Changing a nanobody against a cyanobacterial TIGR03792 family protein

The target, a TIGR03792 family protein from Cyanobacteriota: MTVVWASTPVNAEATRNPQPSMVIEWLKFRVEPAQRDRYLAVDDEIWTSALESYPGFLDKTTWLDPNHDDEVIFVIAWATREQWKAIPEADLEQINQRFDAALGFDYEMLESREFNVPAK

The starting nanobody, numbered sequentially rather than by an antibody scheme: EVQLVESGGGVVQPGGSLRLSCAASGFTFSDYEMSWVRQAPGKGPEWVSSITGSGGDILYADSVKGRFTISRDNSKNTLYLQMNSLRPEDTALYYCAKEDWSTYLRPDYSSQGTLVTVSS

In silico complex, binder last:
């Protein structure tokens, strides 16, 4: 069995949309309610701090749904999709390993979406 | 659980045609961009084509433009690749991919792919 995942190359997407535009990365996670505050603290310390150092990072906001106390939503703004996808996979893997080691409990990514932000 | 099942591969002569299918389940198919990726013997993965969830935007690798047509039927949760004017260099394992790139995690899907062999 072949493990397969892929994404459209950034240079092919530039053909579709030749002017760079801001994109939103939207992420939803499930986290045990009792652990959610710790999850957010460790995420800020490790993930947010690391991402702030990369070109194109603009902002990261946390949304909490009052009807789902076991969910966390992150909304990350990137100046361009090219800059977002230029982060080396090895770097992201190392950040994720640091995060998982520091966290010490299980969580689940439920969904990941991206949104284009039209030019003004 | 996301499942992607490819079919329609086979052995054809140069200049021939094949139509590949990808049956998707475990997610809201129409919400996601889908791609075809191929891997030739001894080579790394090569992106072939992508189509947005609505079908409104389509991209092709230069190597297949004018010969391959990607399409989707959201009522059947199925992705297609019509391959015409096939060449020996199109020989590869073809697989489909759900586009859900994430900074935090790359989703891990398993699929078999469908083998296309173009030889005289």

All structures and binding outcomes here are computed predictions, not measurements.

1. What do Glu33Ser, Asp100Leu and Trp101Arg do to the nanobody? Its Glu33 hydrogen-bonds to target Thr8 and forms a salt bridge with Arg16. Asp100 grazes target Ser112, while Trp101 lies against target Trp5, Ser7, Trp84 and Lys85. Prediction: Computed binding goes down, and the starting sequence remains the working design. The variant cannot be placed reliably, but losing both a salt bridge and a broad aromatic surface is plausibly costly.

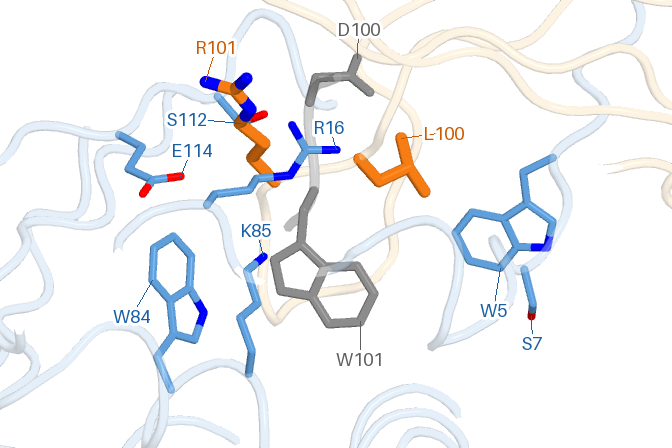
Trp101Arg and Asp100Leu, old side chains gray and new ones orange, with target residues including Trp5, Trp84 and Ser112 in blue. Only one of the repeated predictions is pictured each time, with dashes for its possible hydrogen bonds; the description keeps to bonds found in a majority of the models.

2. What about Ser102Gly, Thr103Ser and Leu105Ala? Ser102 and Leu105 touch target Met109. Thr103 hydrogen-bonds to target Glu25 and Trp84 and rests against Leu51. Prediction: The calculation disfavors this variant. Its placement is uncertain, though shrinking all three side chains may loosen the loop's fit.

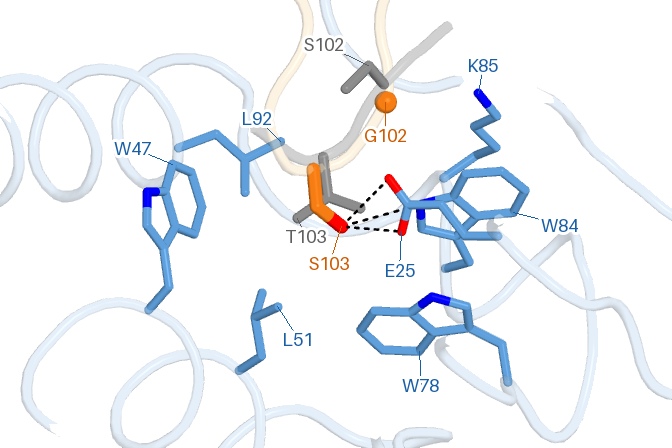
Thr103Ser and Ser102Gly, with target Glu25, Leu51 and Trp84.

3. How do Asp57Ser and Leu105Gln fare? Asp57 sits against target Arg16, and Leu105 against target Met109. Prediction: The variant is superior by the score and becomes the working design. Ser57 adds a hydrogen bond to target Arg16, Gln105 keeps the Met109 contact, and binder Trp101 gains a hydrogen bond to target Glu89. These bonds may outweigh the contacts lost at binder Ser102 and Tyr109.

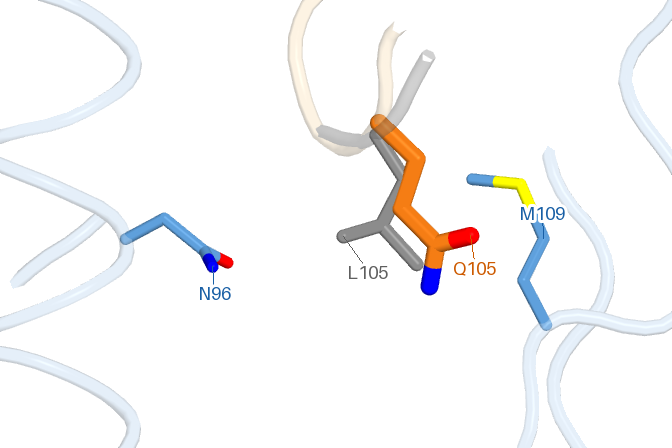
Leu105Gln, with target Asn96 and Met109.

4. What follows from Gln105Leu and Tyr109Leu? Gln105 touches target Met109, and binder Tyr109 leans on target Trp5. Prediction: Computed binding drops sharply. Leu105 now meets target Glu93, Leu109 finds no steady partner, and binder Trp101 loses target Glu89 and Leu92. Removing the aromatic ring may contribute to unsettling the loop.

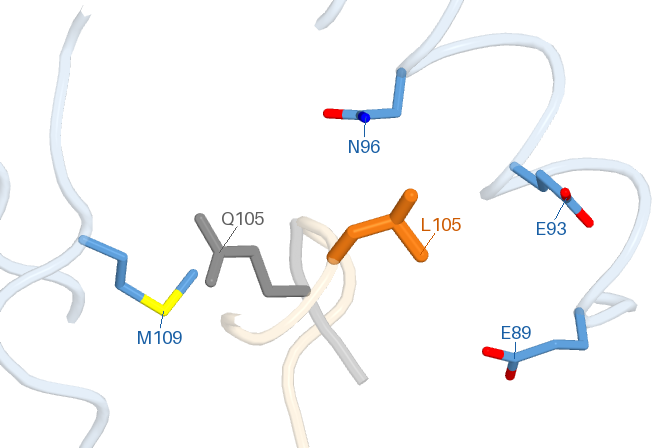
Gln105Leu, with target Glu93 and Met109.

5. Do Thr52Val, Asp100Ser and Asp108Ile matter? The old residues only brush target Arg16, Ser112 and Val3, respectively. Prediction: By the model, this variant is far less likely to bind. No dependable structure emerges, and such faint contacts do not explain the loss.

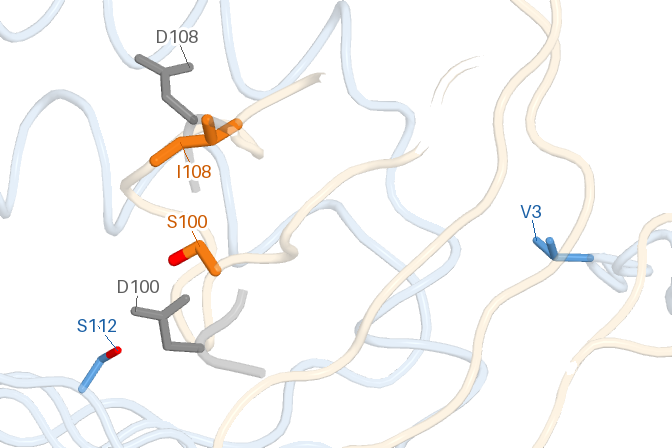
Asp100Ser and Asp108Ile, with target Val3 and Ser112.

6. How about lengthening side chains with Asp100Glu, Gln105Arg and Asp108Glu? The aspartates skim target Ser112 and Val3, and Gln105 contacts target Met109. Prediction: The result is inferior by the score. Glu100 hydrogen-bonds to target Ser112, Glu108 reaches Val3, and Arg105 stays against Met109. However, binder Trp101 loses its bond to target Glu89 and binder Arg106 leaves target Leu92, which may cost more than the new contacts return.

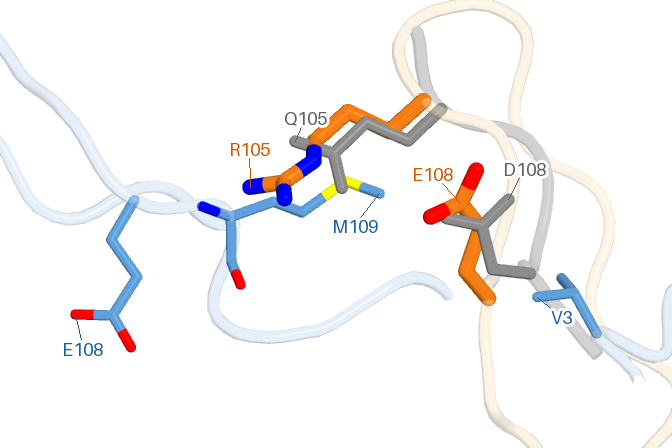
Gln105Arg and Asp108Glu, with target Val3, Glu108 and Met109.

7. What happens with Ser50Leu and Ser102Lys? Ser50 hydrogen-bonds to target Thr8, while Ser102 lightly touches target Glu25, Leu27, Met109 and Ser112. Prediction: The pair is expected to destabilize the complex greatly. The new geometry is unclear, but leucine cannot make serine's side-chain hydrogen bond, and lysine may be too long for its surroundings.

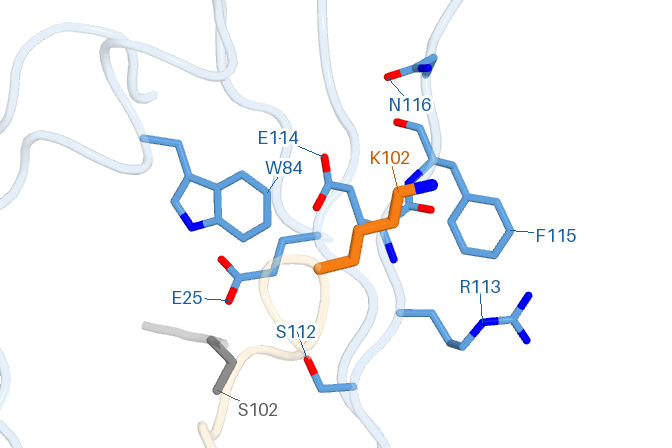
Ser102Lys laid onto the working design's pose, with target Glu25, Trp84 and Ser112.

8. Where do Asp31Glu and Gln105Val lead? Asp31 forms a salt bridge with target Arg113, close to the like-charged Glu111. Gln105 rests on target Met109. Prediction: Computed binding falls. Val105 keeps that contact, but Glu31 has no steady partner, and binder Ser50 and Ser57 lose their hydrogen bonds to target Thr8 and Arg16. A new salt bridge from binder Glu33 to target Arg81 apparently does not compensate.

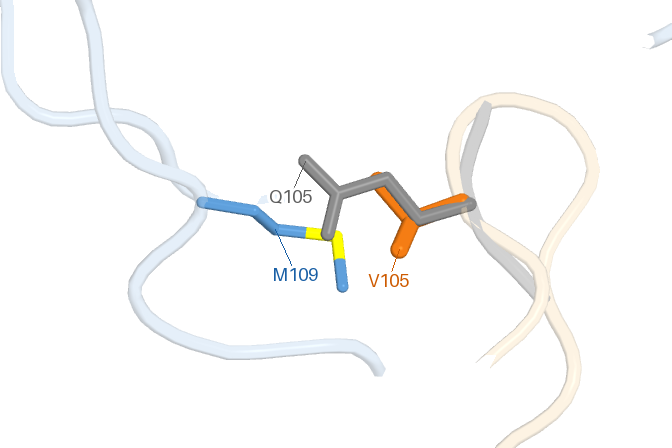
Gln105Val, with target Met109.

9. What is the effect of Ser50Gly, Tyr104Asn and Arg106Phe? Ser50 bonds to target Thr8. Tyr104 nestles among target Leu27, Phe29, Trp47 and Phe74 and hydrogen-bonds to Asp43 and Lys60. Arg106 touches target Leu92 and pairs with Glu93. Prediction: The calculation strongly disfavors the combination and cannot settle on a binding mode. Asparagine is probably too small and polar for tyrosine's pocket, although the other changes also remove polar contacts.

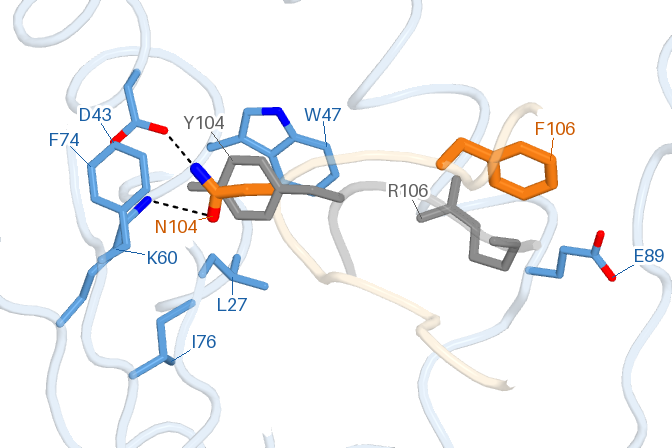
Tyr104Asn and Arg106Phe, with target Asp43, Trp47, Lys60 and Glu89.

10. How does the design respond to Thr52Glu and Asp100His? Thr52 has marginal contact with target Arg16, as does Asp100 with target Ser112. Prediction: This variant is far inferior by the score. It has no trustworthy placement, and the old contacts offer no clear reason.

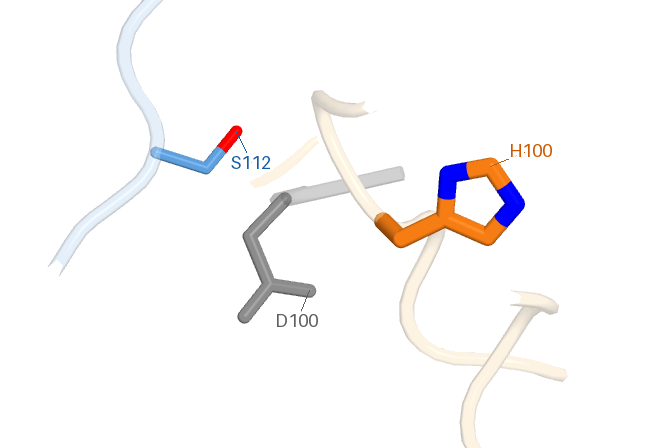
Asp100His, with target Ser112.

11. What comes of Glu33Leu, Leu59Trp and Pro107Tyr? Glu33 bonds to target Thr8 and Arg16 but lies near the negative Glu13. Leu59 touches target Ala12 and Arg16, and Pro107 has no steady partner. Prediction: Computed binding goes up, making this the working design. The nanobody sits differently, with Leu33 against target Arg81, Trp59 against target Arg81 and Glu82, and Tyr107 just reaching target Glu89. Leucine and tryptophan may suit the nonpolar stems of these long charged side chains, though no change is tested alone.

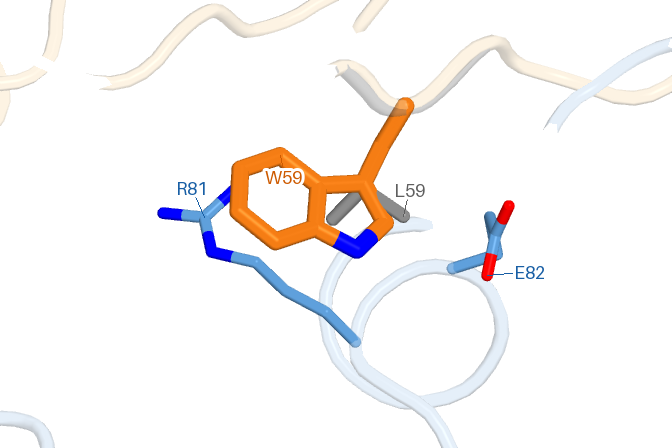
Leu59Trp, with the old binder laid onto the new pose beside target Arg81 and Glu82.

12. What if Leu33Glu joins Glu99Val and Arg106Ser? Leu33 touches target Arg81, and Glu99 forms salt bridges with target Arg81 and Lys85. Arg106 pairs with target Glu89 and lies against Leu92. Prediction: Binding becomes much less likely, by the model. The arrangement is unresolved, but neither valine nor serine can maintain those salt bridges, a likely part of the cost.

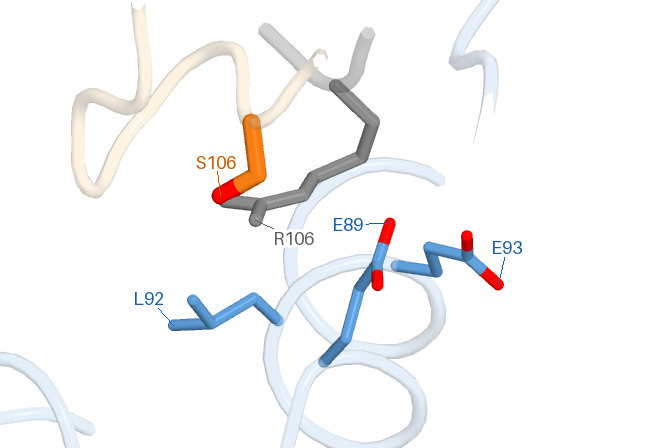
Arg106Ser, with target Glu89, Leu92 and Glu93.

13. How do Thr103Glu and Tyr104Ile compare? Thr103 bonds to target Glu25 and Trp84, while Tyr104 fills the target's aromatic pocket and bonds to Asp43 and Lys60. Prediction: Computed binding goes down steeply, leaving no reliable structure. The new glutamate may repel target Glu25, and isoleucine offers neither tyrosine's ring nor its hydroxyl.

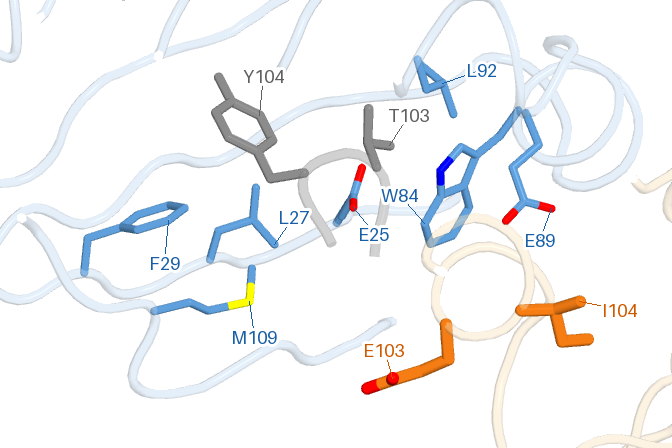
Tyr104Ile and Thr103Glu laid onto the working design's pose, with target Glu25, Leu27, Phe29 and Trp84.

14. What do the reversions Leu33Glu and Trp59Leu bring? Both current residues rest on target Arg81, and Trp59 also covers target Glu82. Prediction: The pair is heavily disfavored by the calculation, with uncertain contacts. Since binder Tyr107 remains, the advantage of variant 11 seems to require Leu33, Trp59 or both.

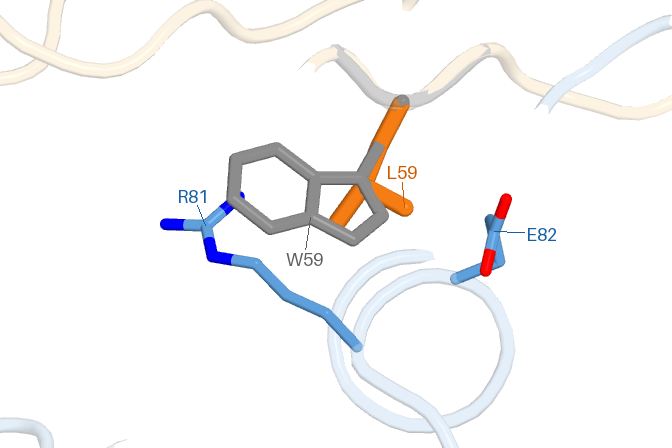
Trp59Leu laid onto the working design's pose, with target Arg81 and Glu82.

15. What about Ser102Asp with Tyr104Phe? Ser102 sits at the edge of target Glu25, Leu27, Met109 and Ser112. Tyr104 bonds to target Asp43 and Lys60 from within its pocket. Prediction: These changes are predicted to destabilize the complex severely. The model cannot position the variant confidently. Phenylalanine keeps the ring but lacks the bonding hydroxyl, and aspartate may repel target Glu25, so either could be responsible.

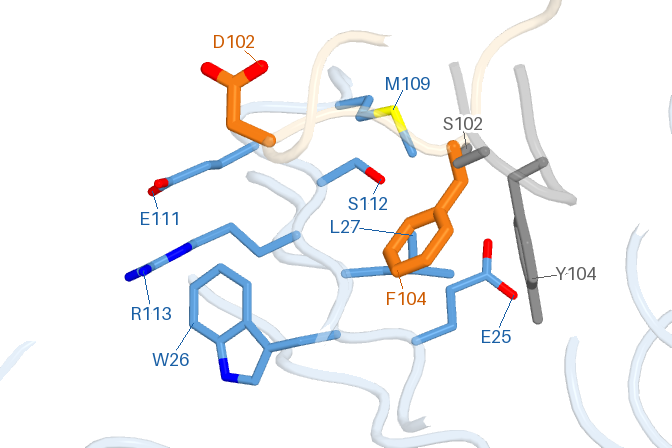
Tyr104Phe and Ser102Asp laid onto the working design's pose, with target Glu25, Leu27 and Met109.

16. How do Trp59Leu and Gln105Ala turn out? Trp59 spans target Arg81 and Glu82, and Gln105 meets target Met109. Prediction: By the score, the variant is greatly inferior. Its contacts cannot be assigned, but both smaller side chains probably cover less of the target.

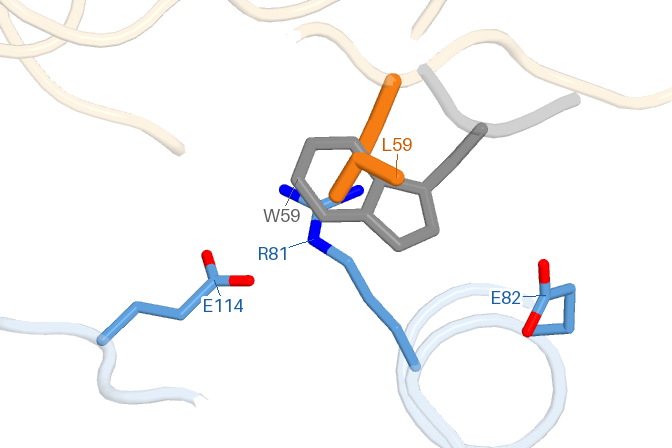
Trp59Leu, with target Arg81, Glu82 and Glu114.

17. And Trp59Leu with Thr103Ser? Trp59 lies on target Arg81 and Glu82, while Thr103 bonds to target Glu25 and Trp84 and touches Leu51. Prediction: The model finds binding far less likely and gives no firm placement. Serine keeps a hydroxyl but lacks threonine's methyl group. Every variant restoring Leu59 has fallen steeply, which points to the tryptophan without isolating it.

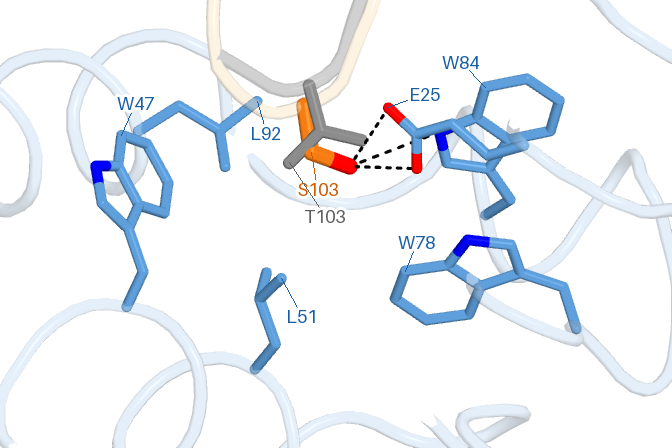
Thr103Ser, with target Glu25, Leu51 and Trp84.

18. What do Ile58Phe and Arg106Ala do? Ile58 has no steady target contact. Arg106 lies against target Glu89 and Leu92, forming a salt bridge with the former. Prediction: Computed binding decreases. The nanobody shifts, Phe58 meets target Arg16, and Ala106 still touches target Glu89. The added aromatic contact apparently does not repay the lost charge pairing.

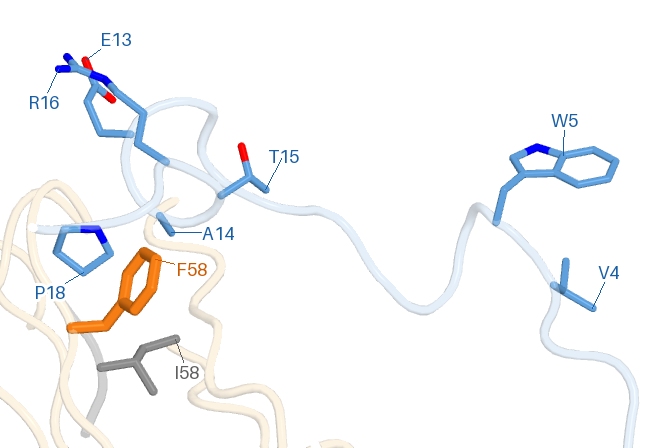
Ile58Phe, with target Glu13, Arg16 and Pro18.

The best design is variant 11, which carries Glu33Leu, Asp57Ser, Leu59Trp, Leu105Gln and Pro107Tyr. It is far superior to the start by the score, and its interface is predicted with moderate confidence.

Its sequence: EVQLVESGGGVVQPGGSLRLSCAASGFTFSDYLMSWVRQAPGKGPEWVSSITGSGGSIWYADSVKGRFTISRDNSKNTLYLQMNSLRPEDTALYYCAKEDWSTYQRYDYSSQGTLVTVSS

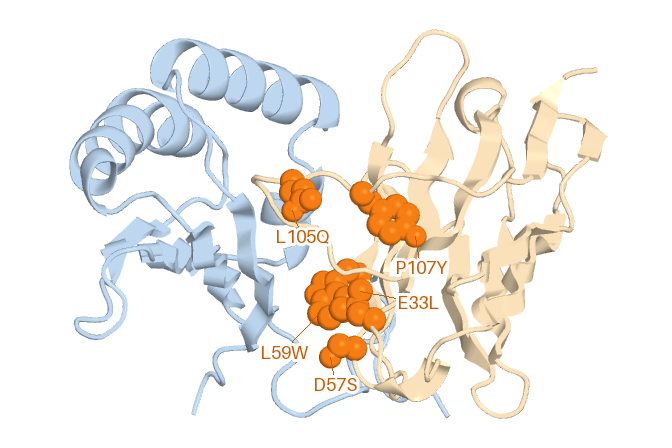
The final complex, target pale blue and binder pale orange, with side chains that differ from the start as orange spheres.

What does this target want from a binder? The predictions favor tyrosine at binder position 104, with its ring among target Leu27, Phe29, Trp47 and Phe74 and hydrogen bonds to Asp43 and Lys60. Beside it, they favor threonine at 103, bonding to target Glu25 and Trp84, a small serine at 102, and glutamine at 105 against target Met109.

Along the target's charged helical surface, they favor nonpolar cover from binder Leu33 and Trp59 over target Arg81 and Glu82, supported by binder Trp47 and Pro45. Complementary charges complete the fit: binder Glu99 pairs with target Arg81 and Lys85, and binder Arg106 with target Glu89.

Because the changes came in groups, each preference is an inference. Taken together, the predictions argue against shrinking binder positions 59, 103 or 104, removing the charges at 99 and 106, placing an acid near target Glu25, or replacing binder Thr52 or Asp100 merely because their contacts look slight.